# Side-chain requirements of a nanobody against a Planctomycetota HNH endonuclease

The starting design is a 119-residue nanobody (VHH) that finds no well-defined position on its target, an HNH endonuclease from Planctomycetota. All structures and binding effects described here are computed, and none has been tested experimentally.

Target sequence: MAKCDEGYLCDVCGQPVERLFESDLYLRYVIGMLDPEVLHTTPERHTKCNPALAQFIVHEKFTPVECVGDFDKRNLDAAFVHQREQLVTRGYERLRELARLDLPIVDYPLPEFRGKFAR

Starting design: QLQLVETGGGLVKPGGSLRLSCVVSGFRLGFYEMAWVRQAPGKELEWVSSIQDFEGDTYYEDSVKGRFTISTDNAKNTLYLQMSSLKPEDTAVYYCARESLFTPEFDYWGQGTQVTVSS

Computed backbone of the complex, before any changes:
Amino acid sequence: MAKCDEGYLCDVCGQPVERLFESDLYLRYVIGMLDPEVLHTTPERHTKCNPALAQFIVHEKFTPVECVGDFDKRNLDAAFVHQREQLVTRGYERLRELARLDLPIVDYPLPEFRGKFAR
Amino acid sequence: QLQLVETGGGLVKPGGSLRLSCVVSGFRLGFYEMAWVRQAPGKELEWVSSIQDFEGDTYYEDSVKGRFTISTDNAKNTLYLQMSSLKPEDTAVYYCARESLFTPEFDYWGQGTQVTVSS
């Protein structure tokens, strides 16, 4: 069971993270940013409460998020932004897909990132 | 255009300390996962440590945990590896490397800096 399916509270807004595709923790995990060994100890957070990453989700079912400041994608190289949007949006789609699957957590990442942290 | 330059290697006695630096140009460190990778004489490349983009989470190979610390100074666009309690087994050429945004493979490497731990 994913951590968010158990009603863990967002570390930023204090409200429950109720769906897998609302979880910043699992978004980072499926795109290769987070070691599975630390999933149980890393604070949960809504995707919208991490605008530095959430700004790269470009999906019809996701309300766009703006990031202001040093990480604002509007001030970044267009080719970099495009590549980042492809990765993060695929991660978001993966999370929505996982809701229909009965996979072990170790198999949640996108295929290219499975085994990244195996040492 | 893209360039990673390692410095700070040298000869040090067992138990000593050394700080490696990797000065980066052509991209911003905070947007890419960065790693230190080493190659001992006659051995294969060995991943040592990584620091994640954005959040700056750090990961270490088991044999260096507690002895090595990876960090960045984004203002100087510089990656560091603080090495302490050095052992003869740490003798290697140390490379800094950038992980590709789309795969867990390294797409740019430095020239390397030699670290020799010897009495």

Residues are numbered sequentially along each chain, without an antibody numbering scheme. Each variant is compared with its parent, the best design so far, and a mutation is carried forward only where stated.

## 1. D57S

D57 lies in the binder's CDR2, with no assignable target contacts. The D57S variant is predicted to bind about as tightly as the parent, which is retained. Removing the negative charge leaves the placement just as uncertain.

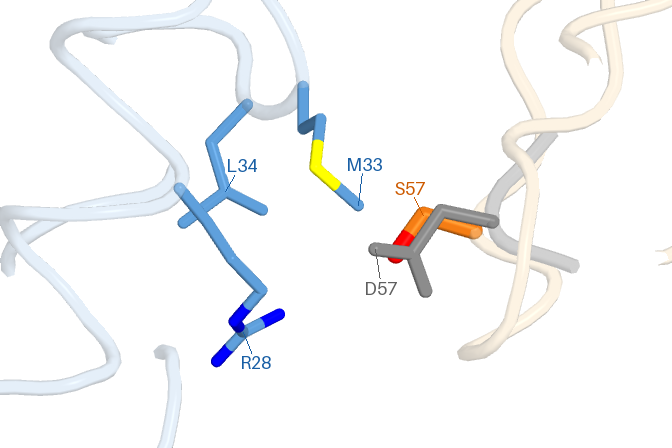
D57S is shown with the old side chain in gray, the new one in orange, and target R28, M33 and L34 in blue. Each close-up shows one of several predicted models, with close polar atoms joined by dashes; some don't hold up in repeat predictions, and the text doesn't count them.

## 2. L101Y

Binder L101, in CDR3, likewise has no established partners. L101Y is expected to weaken the complex. Neither design docks reliably, so contacts cannot explain the cost of the larger, aromatic side chain.

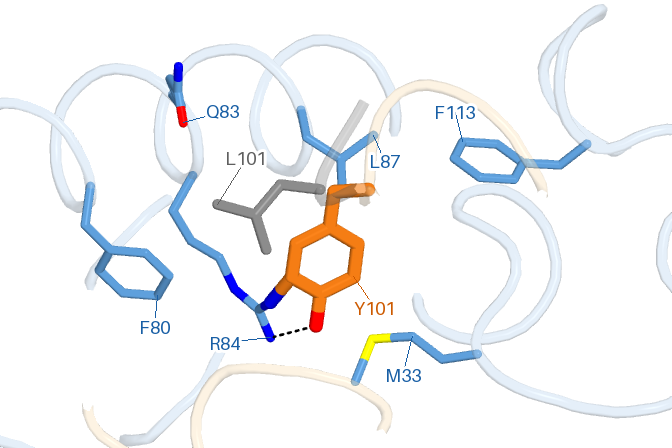
L101Y is shown with target M33, F80, Q83, R84, L87 and F113.

## 3. L101I

The same leucine, still without defined contacts, becomes its isomer isoleucine. In predicted binding, L101I makes the nanobody superior to the parent, and it is carried forward. The complex now has a defined arrangement, with I101 against target F80, R84 and L87. Branching nearer the backbone may restrain the loop and fit this helical surface better than leucine or tyrosine does.

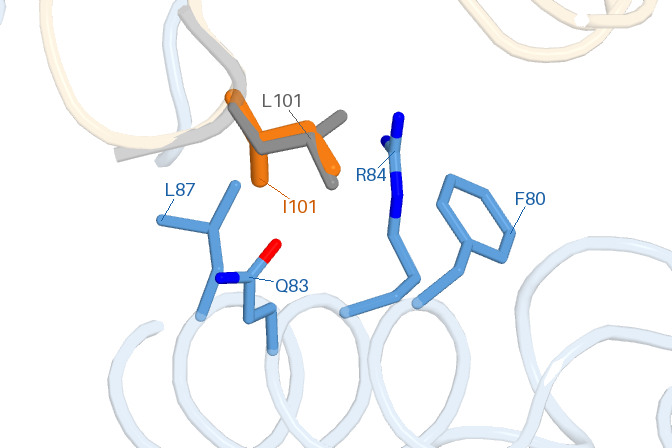
L101I is shown with target F80, Q83, R84 and L87.

## 4. F31Y

In CDR1, F31 nestles against target F71, L76 and F80, while its backbone forms a hydrogen bond with target R84. The F31Y variant is predicted to bind less tightly than the parent. Its placement becomes uncertain, possibly because the added hydroxyl is poorly accommodated among nonpolar side chains.

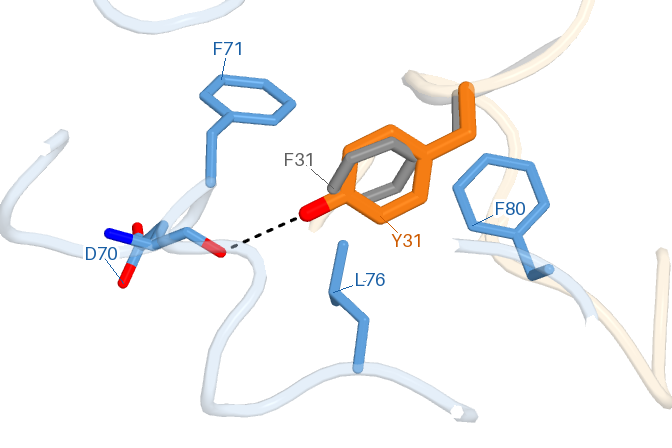
F31Y is shown with target D70, F71, L76 and F80.

## 5. T103Y

T103, in CDR3, only grazes target F113. T103Y is expected to weaken the complex. No dependable arrangement emerges, and the tyrosine ring may be too bulky here despite its aromatic neighbor.

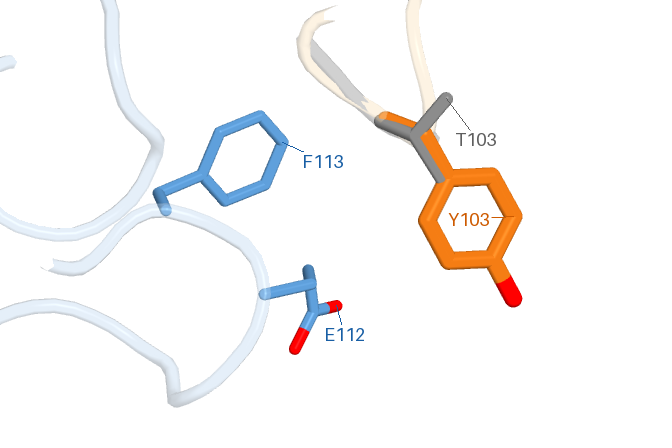
T103Y is shown with target E112 and F113.

## 6. E55V

E55, in CDR2, rests against target R28 and forms a salt bridge with target R45. In modeled binding, E55V makes the nanobody inferior to the parent. The variant has no settled position, plausibly because valine offers these arginines no complementary charge.

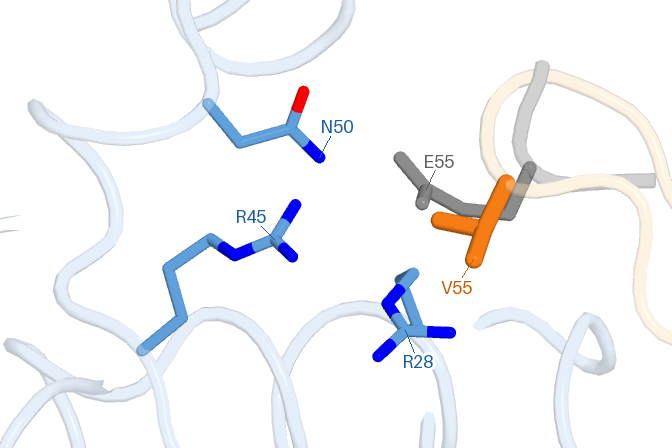
E55V is shown with target R28, R45 and N50.

## 7. E33D

E33, in CDR1, forms salt bridges with K116 and R119 at the end of the target chain. The E33D variant is predicted to bind far less tightly than the parent, and it cannot be placed reliably. Aspartate keeps the charge but is one methylene shorter, which suggests that the reach of the carboxylate matters.

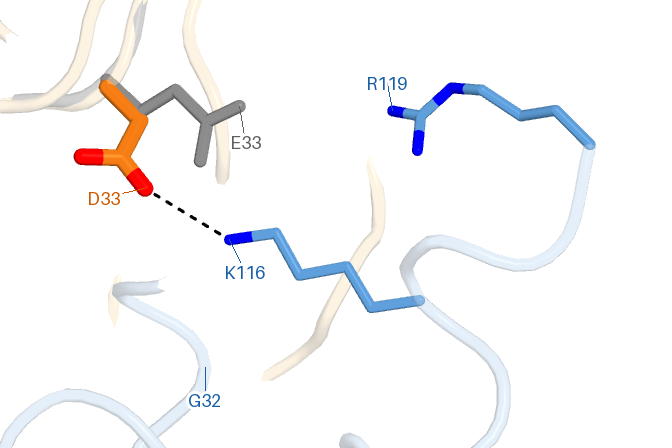
E33D is shown with target G32, K116 and R119.

## 8. F54Y

F54, in CDR2, sits among target M33, A52, F56, F71 and R84. F54Y is expected to weaken the complex greatly. The docking becomes ill defined. This mostly hydrophobic site probably lacks the room or the hydrogen-bonding partner that a hydroxyl needs.

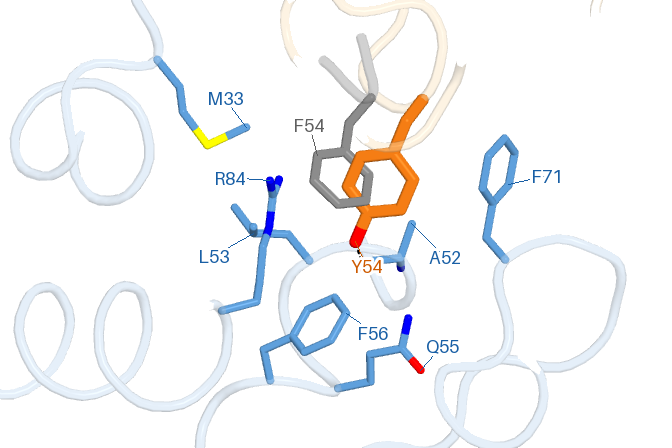
F54Y is shown with target residues including M33, A52, F56, F71 and R84.

## 9. R28K

The binder's own R28, in CDR1, donates a hydrogen bond to the backbone of target D70. In computed binding, R28K leaves the nanobody inferior to the parent. Its position is unresolved. Lysine preserves the positive charge, so the loss may reflect the longer reach and hydrogen-bonding geometry of arginine.

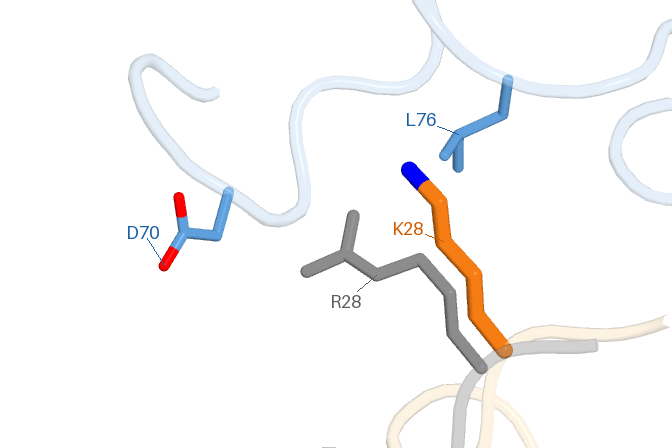
Binder mutation R28K is shown with target D70 and L76.

## 10. E55D

Binder E55, which touches target R28 and pairs with target R45, is now shortened to aspartate. The E55D variant is predicted to bind less tightly than the parent, with no clear placement. Taken with the valine result, this suggests that the site needs both negative charge and length.

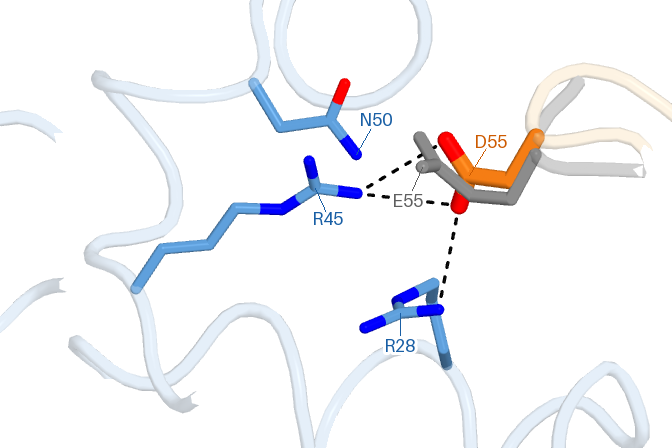
E55D is shown with target R28, R45 and N50.

## 11. F31L

Leucine replaces binder F31, removing the ring that lies against target F71, L76 and F80. F31L is expected to strengthen the complex and is carried forward. L31 keeps these contacts and the backbone hydrogen bond to target R84, while binder F54 loses contact with target A52 and R84. The contacts alone do not explain the gain, although a smaller nonpolar side chain may fit more comfortably than either aromatic residue.

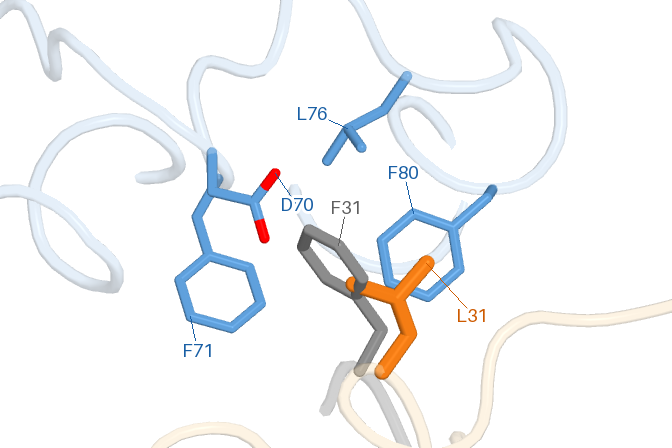
F31L is shown with target D70, F71, L76 and F80.

## 12. E33W

In the new parent, binder E33 forms a salt bridge with target K116. In predicted binding, E33W makes the nanobody far inferior to the parent. W33 lies against target M33 and F117, and the salt bridge disappears. Elsewhere, binder P104 gains contact with target E112, while binder Q52 parts from target M33 and binder I101 from target R84. The new hydrophobic contacts apparently cannot repay these losses.

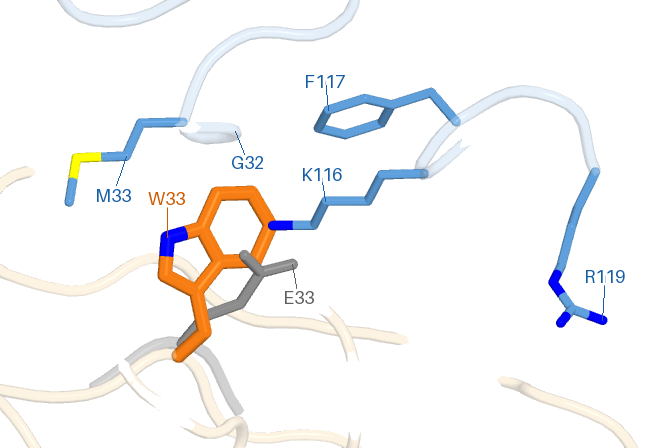
E33W is shown with target G32, M33, K116, F117 and R119.

## 13. I101F

Binder I101 now contacts target F80, Q83, R84 and L87. The I101F variant is predicted to bind far less tightly than the parent, and its position becomes indeterminate. Together with the earlier tyrosine result, this suggests that an aromatic ring is too large here, with or without a hydroxyl.

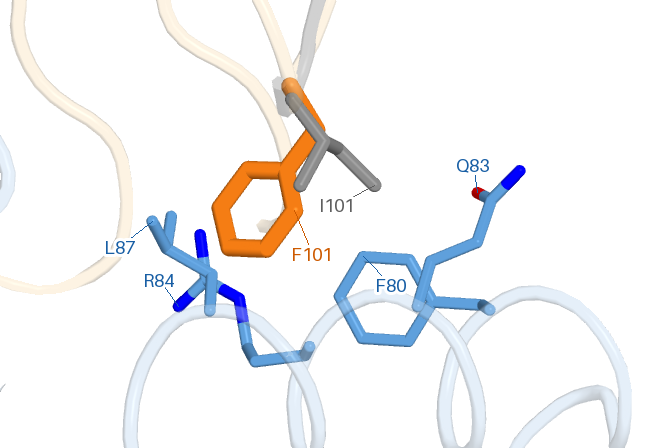
I101F is shown with target F80, Q83, R84 and L87.

## 14. Y32N

Y32, in CDR1, leans against target F80. Y32N is expected to weaken the complex greatly, and no reliable docking remains. The small, polar asparagine probably cannot replace the ring against target F80, which binder L31 and I101 also touch in the parent.

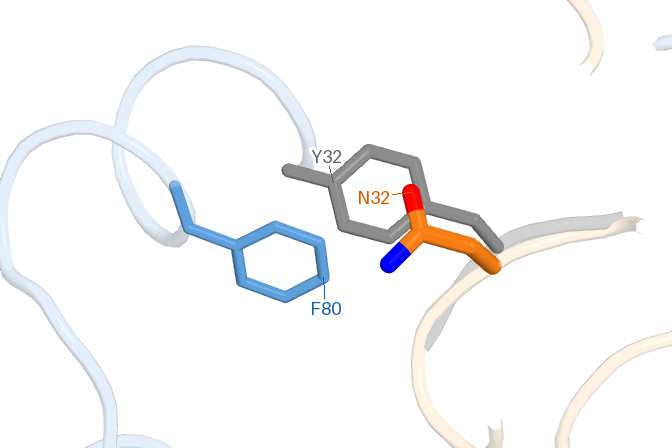
Y32N is shown with target F80, with the variant superimposed on the parent's pose.

## 15. F102Q

F102, in CDR3, rests against target Q83. In modeled binding, F102Q makes the nanobody superior to the parent, and it is carried forward. Q102 forms a hydrogen bond with the backbone of target Q83, and binder P104 gains contact with target E112. An amide appears to suit this polar partner better than a phenyl ring, and a small adjustment of the loop may contribute.

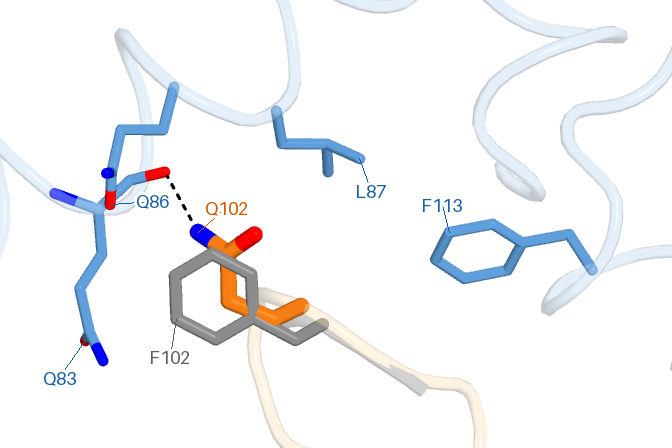
F102Q is shown with target Q83, Q86, L87 and F113.

## 16. E55V

Valine again replaces binder E55, which still forms its salt bridge with target R45. This E55V variant is predicted to bind less tightly than the parent. V55 makes only glancing contact with target R28, R45 and N50. Binder F54 gains contact with target A52 and F56, while binder Y59 loses contact with target F117. The missing salt bridge is the likely cause in both backgrounds.

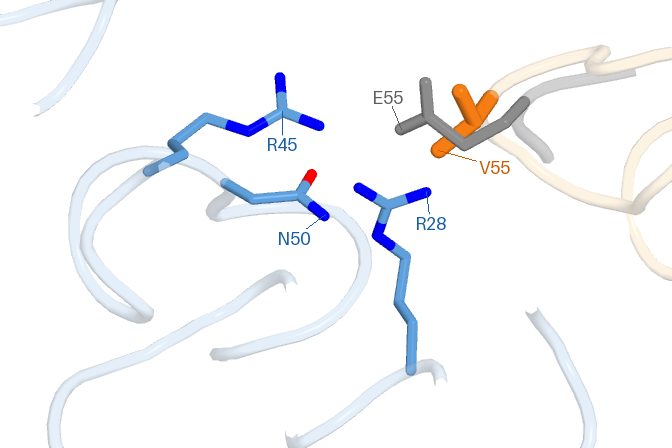
E55V is shown with target R28, R45 and N50.

## The final design and what the target favors

The best design combines L101I, F31L and F102Q. It is predicted to bind far better than the starting design, with a well-defined interface.

Final design: QLQLVETGGGLVKPGGSLRLSCVVSGFRLGLYEMAWVRQAPGKELEWVSSIQDFEGDTYYEDSVKGRFTISTDNAKNTLYLQMSSLKPEDTAVYYCARESIQTPEFDYWGQGTQVTVSS

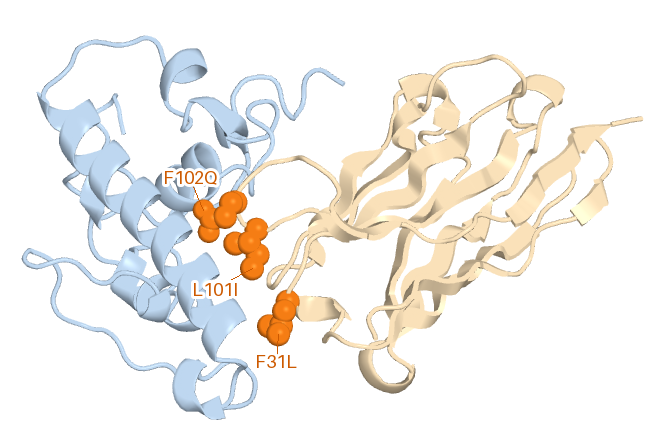
The final complex is shown with the target in pale blue, the binder in pale orange, and side chains that differ from the start as orange spheres.

The predictions favor close hydrophobic coverage of target F71, L76, F80 and L87. The binder supplies it through aliphatic side chains at L31 and I101 and aromatic ones at Y32 and F54. Further contacts, not probed by mutation, join binder W47, Q52, Y59 and P104 to target R119, M33, F117 and F113, respectively.

Around this patch, the models favor acidic residues facing the target's basic ones. Binder E33 and E99 pair with target K116, binder D53 with target R84, and binder E55 with target R45. Positions 33 and 55 appear to need the full length of glutamate. Long hydrogen-bond donors are favored at binder R28 and Q102, which reach the target backbone at D70 and Q83.

The predictions argue against aromatic rings at binder position 101, tyrosine at 31, 54 or 103, and a small polar residue at 32. They also disfavor trading the salt bridges at 33 and 55 for hydrophobic contact, or shortening the side chains at 28, 33 and 55, even when their charge is preserved.